The binder covers a surface of a PatA-like N-terminal domain-containing protein from Thermodesulfobacteriota, made up mainly of a helix, a neighbouring strand and the loop that joins them. All structures and binding effects described here are predicted by computation, and none has been measured in the laboratory.

Target sequence: MLKGDIDIISVATVIQICSQEKKSGCLSLYNGKTKIGEIFLKNGQIMAAHMGNVKGEKAFYKLISLKKGEFLFENNVSFPEQEINLPYEYLFLEAVRQQDETKNYLESIEKKLAGKASKVEEEFFFEEIYLLFSKIGQLLEGGKVECLWAKDNDYFSLFLETNRGIIKISLLPHAVLEELIFQIKEIVKES

Starting design, a minibinder of 63 residues: MTREEKLARLEVIAARLYERFEDSRIVIHVLEPKGTIRMPFSPDLTPEQKRAILEDAIDELDR

In silico complex, binder last:
Amino acid sequence: MLKGDIDIISVATVIQICSQEKKSGCLSLYNGKTKIGEIFLKNGQIMAAHMGNVKGEKAFYKLISLKKGEFLFENNVSFPEQEINLPYEYLFLEAVRQQDETKNYLESIEKKLAGKASKVEEEFFFEEIYLLFSKIGQLLEGGKVECLWAKDNDYFSLFLETNRGIIKISLLPHAVLEELIFQIKEIVKES
Amino acid sequence: MTREEKLARLEVIAARLYERFEDSRIVIHVLEPKGTIRMPFSPDLTPEQKRAILEDAIDELDR
Repeated sequence: MLKGDIDIISVATVIQICSQEKKSGCLSLYNGKTKIGEIFLKNGQIMAAHMGNVKGEKAFYKLISLKKGEFLFENNVSFPEQEINLPYEYLFLEAVRQQDETKNYLESIEKKLAGKASKVEEEFFFEEIYLLFSKIGQLLEGGKVECLWAKDNDYFSLFLETNRGIIKISLLPHAVLEELIFQIKEIVKES
Repeated sequence: MTREEKLARLEVIAARLYERFEDSRIVIHVLEPKGTIRMPFSPDLTPEQKRAILEDAIDELDR
């Protein structure tokens, strides 16, 4: 059993060590008490990954990009059916490529929102929250959730679902929210 | 229940939960074609606490 903080040693580094030593087991990723996801290794090869309802390569690319949280590696686990059949080297290169594409995407949106938003970033934990709000919306017969926003004193955060996942847009304090929401949705749609 | 009755219950649930937390309030608004659903959250909630609050709200609405 091996555990630690992602701030101190990255998920990618832990996987690299486990792969080089040909370890078999499960790398579980946490935010406090909440399990974010799991990455399964057999003989140093990644064979499955789970993040909520997402499985396989897509889950792996999301999980390896985590910058905060805790990890736990355990070697006596039940393995799921094989979901990933690619070598670690390919998966790592693809993960880096996707991180670069996401960075460019977010920077493009930030530029288009200059003067209106202070920050545009990927939101990892909001997928579960978004699903629960979608269920509330279904129970209320309200249709598809178009966006979420939150106010914390004078600061607003807008959450939007995109082809790349949920993004969080931190708005500047003087934003006129209702009108700005439609402008932001159009900008995100075009990007 | 009607949509209006369900929305009123949701606001009561949110208000009860919001009273437990000091000083800071987050109001999460869900924009839908038929209108906005309002669900206030404290900024100090963990993801686990947020999930539990929403699951309770789902259970109450589903009664």

Each variant introduces one mutation into the current lead, the best design so far, and is compared with it.

## Variant 1: Ile26 to Gln

Ile26 lies in the binder's first strand. The starting design has no reliably predicted position on the target, so its contacts cannot be assigned. With Gln, the modelled interface improves greatly, and this variant becomes the current lead. Gln26 only grazes target Ala150 and Lys151, too little to explain the gain. A polar side chain may simply suit this peripheral site better than a hydrophobic one.

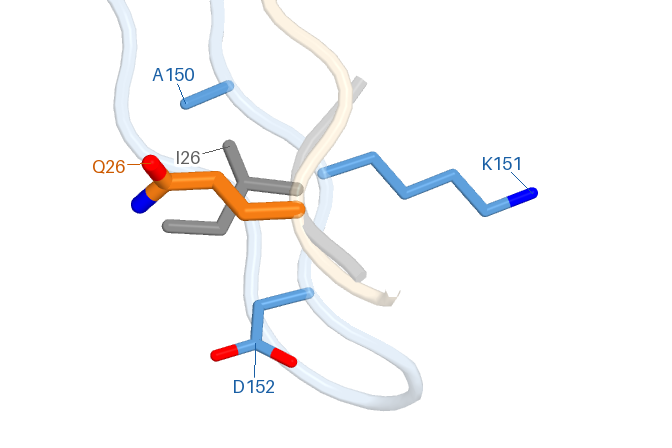
Ile26 to Gln near target Ala150, Lys151 and Asp152, with the old side chain in gray, the new one in orange and target residues in blue. Dashes in these pictures mark polar contacts in a single prediction; some don't hold up in repeat predictions, and the text doesn't count them.

## Variant 2: Glu32 to Ala

Binder Glu32, at the end of the first strand, rests against target Gly142 and Val145. Shortening it makes the modelled interaction much weaker, and the mutation is discarded. The binder no longer has a dependable placement, which suggests that a methyl group is too small to fill the space beside the target's glycine-rich loop.

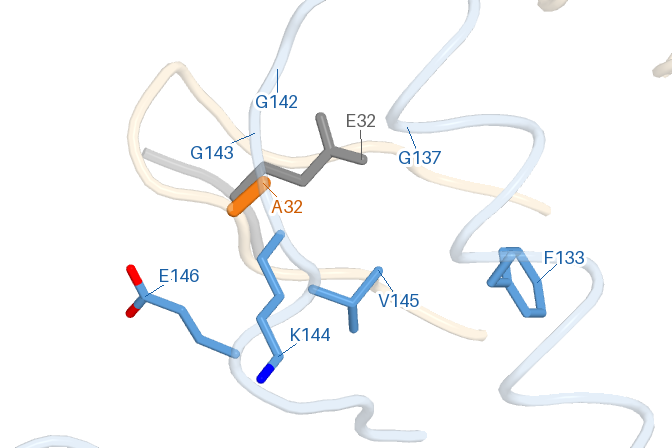
Glu32 to Ala, with target Gly142, Gly143 and Val145.

## Variant 3: Pro33 to Arg

Binder Pro33 begins the loop after the first strand and lies against target Gly143 and Glu146. The modelled interface deteriorates sharply with Arg, so Pro stays. No clear docking arrangement remains. Although Arg could in principle pair with Glu146, the ring's compact shape or its restraint on the backbone probably matters more.

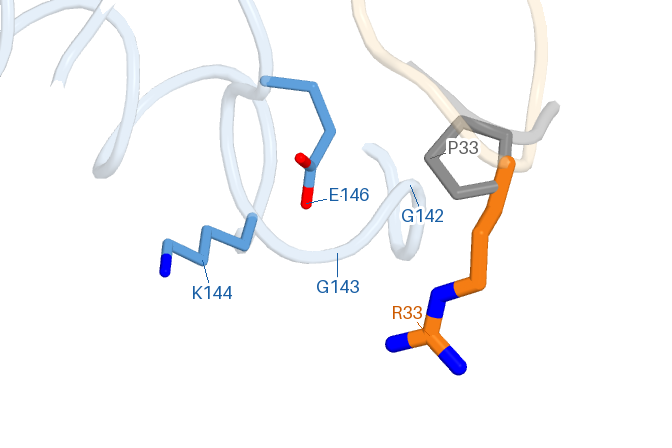
Pro33 to Arg, beside target Gly143 and Glu146.

## Variant 4: Gln26 to Met

In the current lead, Gln26 makes only glancing contact with target Ala150 and Lys151. Met is expected to hurt binding and is not kept. It finds no consistent partner, and binder residues 32 to 34 lose contacts with target Glu141, Gly142 and Glu146. Both Ile and Met fare worse than Gln, consistent with a preference for polarity here, though the mechanism is unclear.

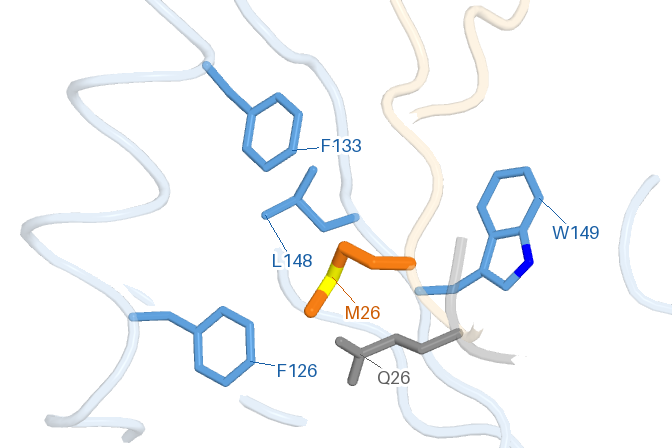
Gln26 to Met, with the old binder overlaid on the new pose and target Phe126, Phe133, Leu148 and Trp149 drawn.

## Variant 5: Arg3 to Lys

Arg3, early in the binder's first helix, brushes target Leu140, Glu141 and Gly142. With Lys the modelled interaction becomes far weaker, and Arg is retained. The binder's placement turns uncertain even though the charge is preserved. Such light contacts do not explain so large an effect.

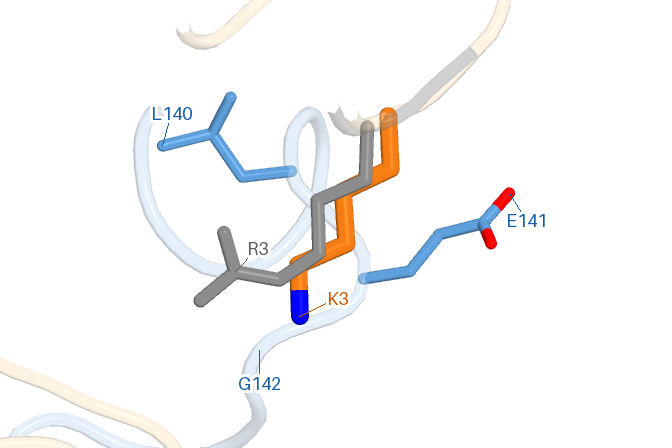
Arg3 to Lys, near target Leu140, Glu141 and Gly142.

## Variant 6: Pro33 to Ala

This mutation puts a small side chain in place of the binder proline that meets target Gly143 and Glu146. It is expected to hurt considerably, and the lead is unchanged. Again the complex cannot be placed reliably. Since small and large replacements fare alike, proline itself seems to be needed, perhaps to hold the loop in shape.

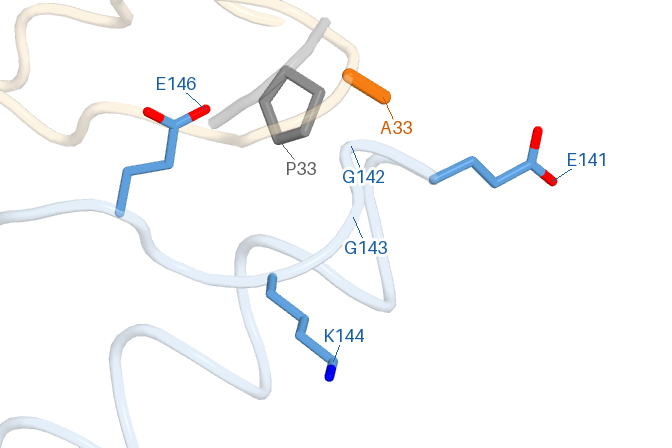
Pro33 to Ala, with target Gly142, Gly143 and Glu146.

## Variant 7: Glu48 to Ala

Glu48, in the binder's second helix, touches target Thr34. The modelled interaction is about as strong with Ala, and the lead keeps Glu. Ala48 has no persistent contact with the target, so the original one appears dispensable.

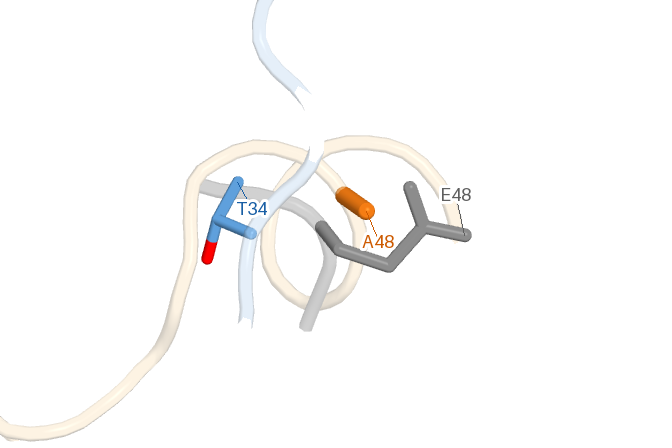
Glu48 to Ala, beside target Thr34.

## Variant 8: Glu32 to Phe

An aromatic ring replaces the binder glutamate that sits against target Gly142 and Val145. The modelled interface improves, making this variant the current lead. Phe32 keeps both contacts and adds target Gly137 and Lys144. Glycines leave backbone exposed, and a broad, uncharged side chain plausibly covers it well. Binder Ile37 moves from target Leu140 to Phe133, and the gain comes despite lost hydrogen bonds from binder Val27 and Lys34.

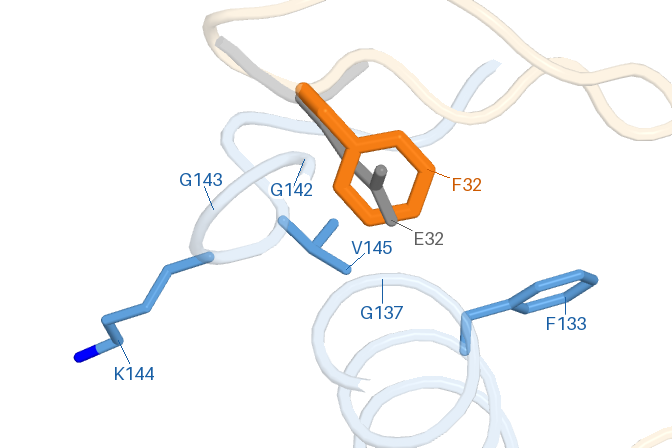
Glu32 to Phe, among target Gly137, Gly142, Lys144 and Val145.

## Variant 9: Phe32 to Arg

Binder Phe32 covers target Gly137, Gly142, Lys144 and Val145. Arg makes the modelled interaction weaker, so Phe remains. The new side chain reaches only Gly142, while binder Leu31 loses its packing against target Glu146. Length alone is evidently insufficient, and a charged tip may be poorly suited to the space near Val145.

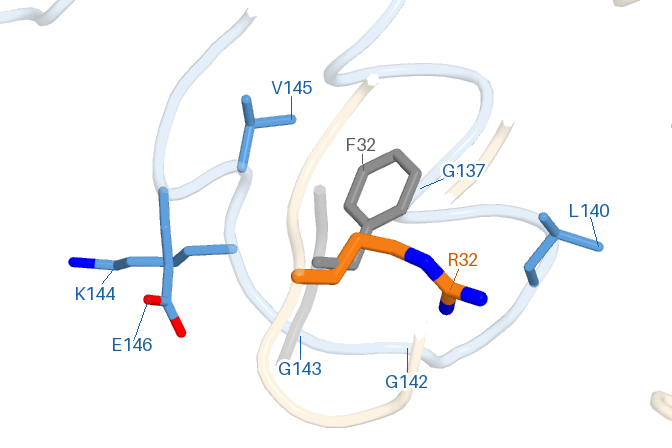
Phe32 to Arg, with target Gly137, Gly142, Lys144 and Val145.

## Variant 10: Leu31 to Arg

Leu31, in the binder's first strand, lies against target Glu146 and Cys147 and forms backbone hydrogen bonds with them. The modelled interaction gets stronger, and Arg31 is carried forward. It preserves those contacts and adds salt bridges to target Glu146 and Glu178, so charge pairing is the likely benefit. The binder also shifts: Met1 and Arg9 settle against target Leu139, Lys6 meets Leu140, and Arg3 loses its hold on Leu140.

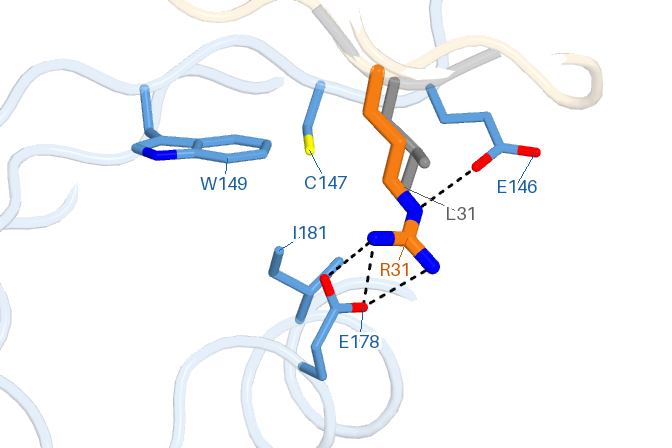
Leu31 to Arg, near target Glu146, Cys147 and Glu178.

## Variant 11: Val27 to Met

Val27, also in the first strand, skims target Trp149, Ala150 and Lys151. The modelled interface is essentially unchanged by Met, which is not adopted. It touches the same residues just as lightly, suggesting that extra length finds nothing to fill.

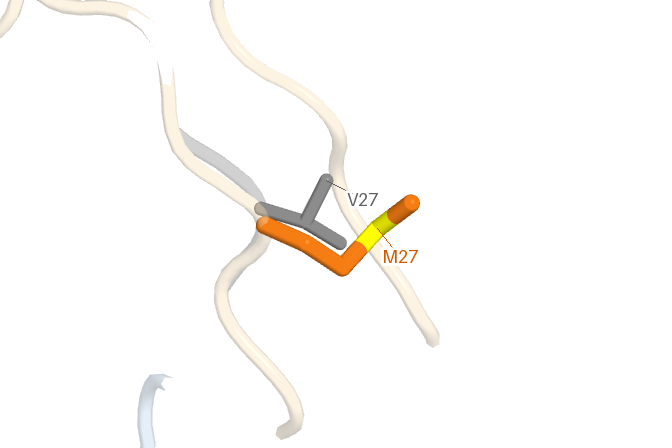
Val27 to Met, with no target residue close enough to be drawn.

## Variant 12: Arg31 to Ser

Binder Arg31 pairs with the backbone of target Glu146 and Cys147 and forms salt bridges with Glu146 and Glu178. With Ser, the modelled interface deteriorates, and Arg stays. Ser31 keeps the backbone bonds and hydrogen-bonds to Glu146, but the packing and salt bridges disappear, and the first helix reverts to its earlier contacts. A short, neutral side chain apparently cannot replace a long, positive one.

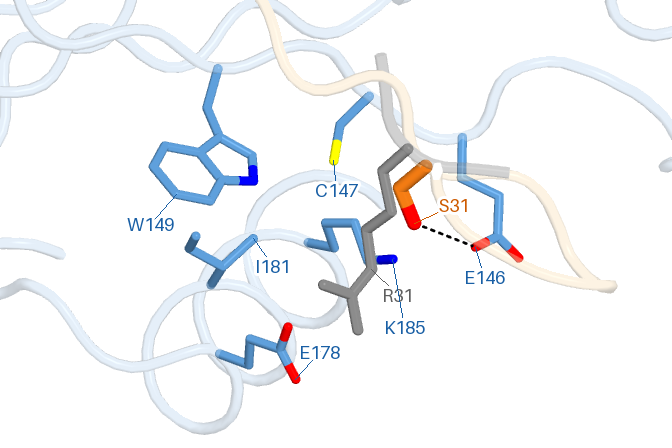
Arg31 to Ser, with target Glu146, Cys147 and Glu178.

## Variant 13: Phe32 to Gln

In the current lead, Phe32 contacts target Gly137, Gly142 and Val145. Gln is expected neither to help nor to hurt appreciably, and the lead keeps Phe. Gln32 retains Gly142 and Val145 and adds a hydrogen bond to the backbone of target Gly143, which may offset the loss of Gly137. Taken with Ala, Glu and Arg, this points to a preference for a sizeable, uncharged side chain that need not be aromatic.

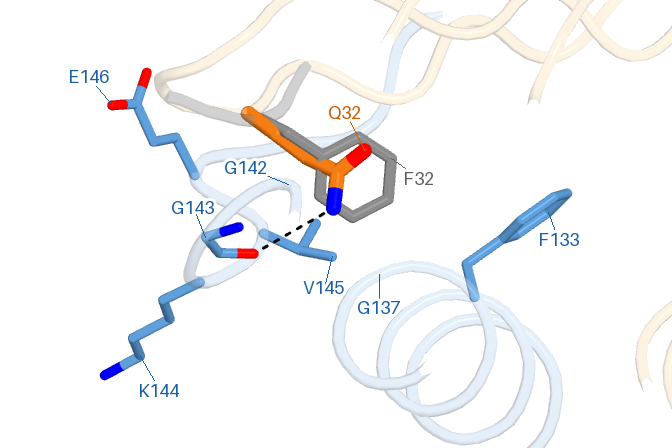
Phe32 to Gln, among target Gly137, Gly142, Gly143 and Val145.

## Variant 14: Arg31 to Lys

Here Lys replaces the binder arginine that bridges target Glu146 and Glu178. The strength of the modelled interaction hardly changes, so Arg is retained. Lys31 keeps the backbone bonds, the packing and the salt bridge to Glu146, but not the one to Glu178. A long, positive side chain paired with Glu146 therefore seems sufficient.

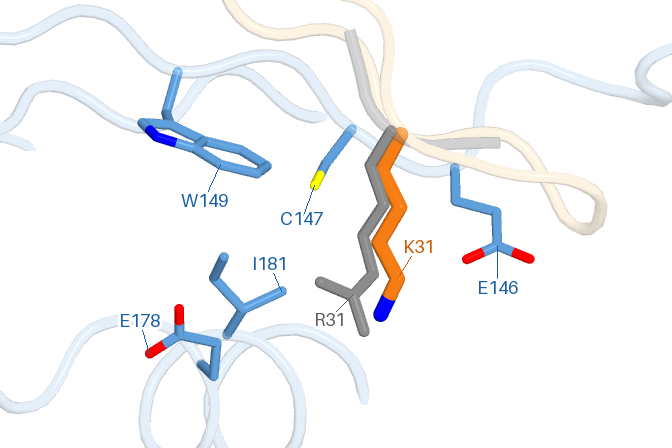
Arg31 to Lys, near target Glu146, Cys147 and Glu178.

## Variant 15: Arg20 to Ser

Arg20, late in the binder's first helix, lies against target Phe125 and Ile129 and forms a salt bridge with Glu128. Ser is expected to help, and this variant becomes the current lead. Ser20 still touches Phe125 and gains a hydrogen bond to target Thr34. Binder Glu19 now contacts target Lys33, whose salt bridge passes from binder Asp23 to Glu22. That exchange also occurs in variants 11 and 14 without benefit, so the likelier cause is the new hydrogen bond or relief of crowding.

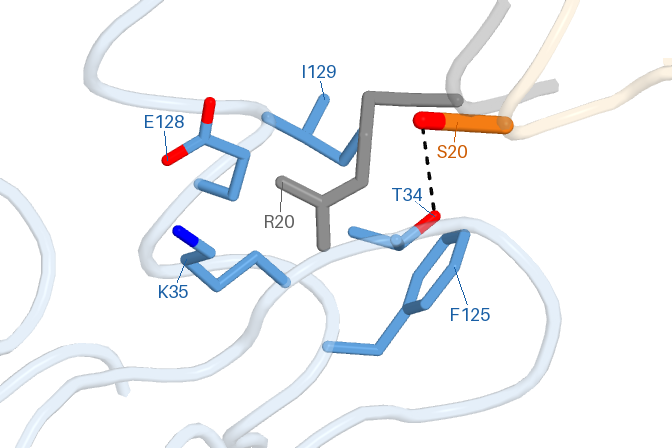
Arg20 to Ser, with target Thr34, Phe125, Glu128 and Ile129.

## Variant 16: His29 to Asn

His29, midway along the binder's first strand, rests on target Trp149 and pairs with its backbone. Asn leaves the modelled interface about as good as before and is not taken up. It preserves both contacts and adds another hydrogen bond to the Trp149 backbone. The main-chain pairing may matter more here than the choice between these side chains.

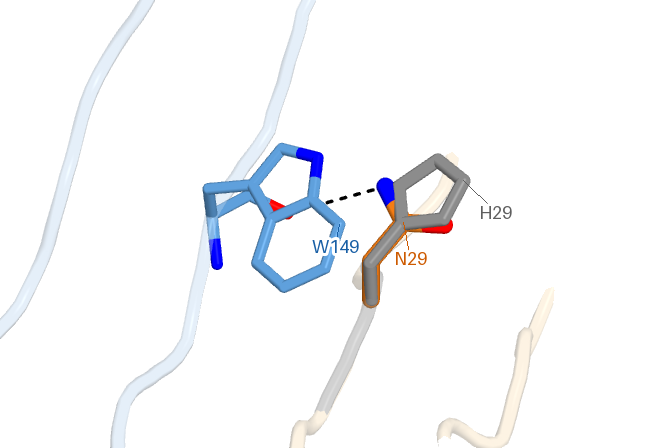
His29 to Asn, against target Trp149.

## Variant 17: Met39 to Leu

Met39, in the binder's second strand, contacts target Phe133. No real change in the modelled interaction follows, and Met is kept. Leu39 meets the same ring, although binder Ile37 loses touch with it and binder Lys34 loses a hydrogen bond to target Glu141. Either hydrophobic side chain appears adequate.

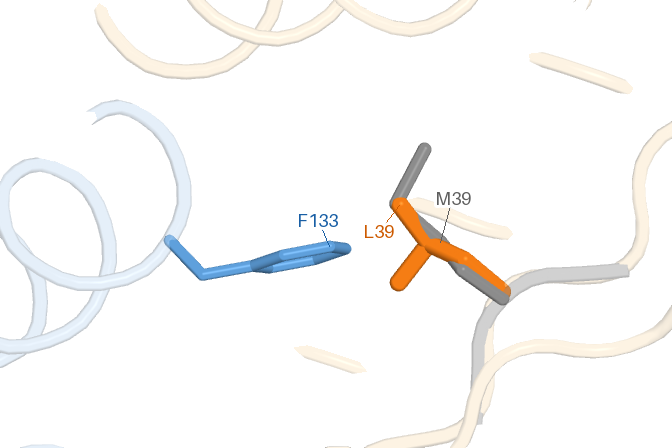
Met39 to Leu, beside target Phe133.

## Variant 18: Ile13 to Asp

Ile13, in the binder's first helix, sits against target Leu132, Lys135 and Ile136. With Asp the modelled interface holds about steady, and the lead keeps Ile. Asp13 only brushes those residues and Leu139, while binder Leu10 gains contact with target Leu140. That may compensate, but the contacts do not fully explain why a charge is tolerated beside hydrophobic residues.

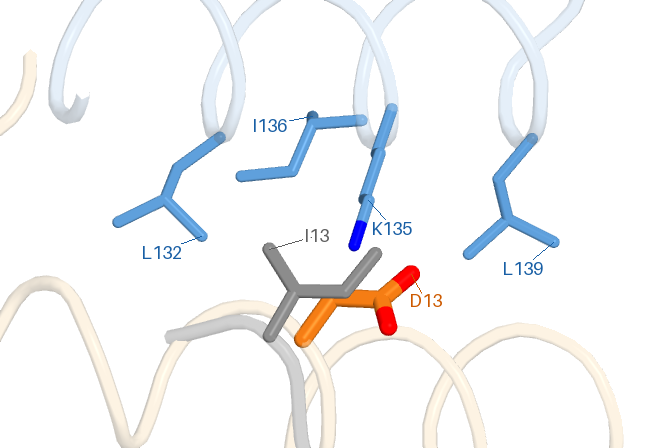
Ile13 to Asp, near target Leu132, Lys135, Ile136 and Leu139.

## The best design and what the target favors

The best design is variant 15, which combines Ile26 to Gln, Glu32 to Phe, Leu31 to Arg and Arg20 to Ser. Its modelled interaction is far stronger than that of the starting design, and its interface is predicted with confidence.

Final sequence: MTREEKLARLEVIAARLYESFEDSRQVIHVRFPKGTIRMPFSPDLTPEQKRAILEDAIDELDR

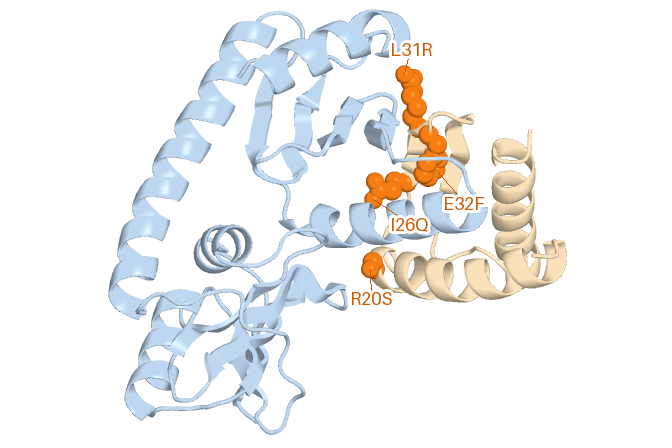
The whole final complex, with the target in pale blue, the binder in pale orange and the side chains that differ from the start as orange spheres.

The predictions favor a binder that covers the hydrophobic face of the target helix, from Phe125 to Leu140, while pairing with the adjacent strand. Binder Leu10, Leu17, Phe21, Ile28, Val30, Ile37, Ile58 and Leu61 supply much of this cover, though none was varied. Met or Leu serves at binder position 39, and position 13 tolerates even Asp. Binder residues 29 and 31 provide backbone hydrogen bonds to target Trp149, Glu146 and Cys147.

The clearest predicted preferences lie at the end of the binder's first strand. Position 31 favors Arg or Lys facing target Glu146, position 32 favors a sizeable neutral residue such as Phe or Gln against target Gly142 and Val145, and position 33 favors Pro. Toward the edges, the models prefer Gln at binder position 26, Ser over Arg at 20, and Arg over Lys at 3, the last tested only before the binder shifted. They argue against Ile or Met at 26, Leu or Ser at 31, Ala or a charged residue at 32, and replacing the proline at 33.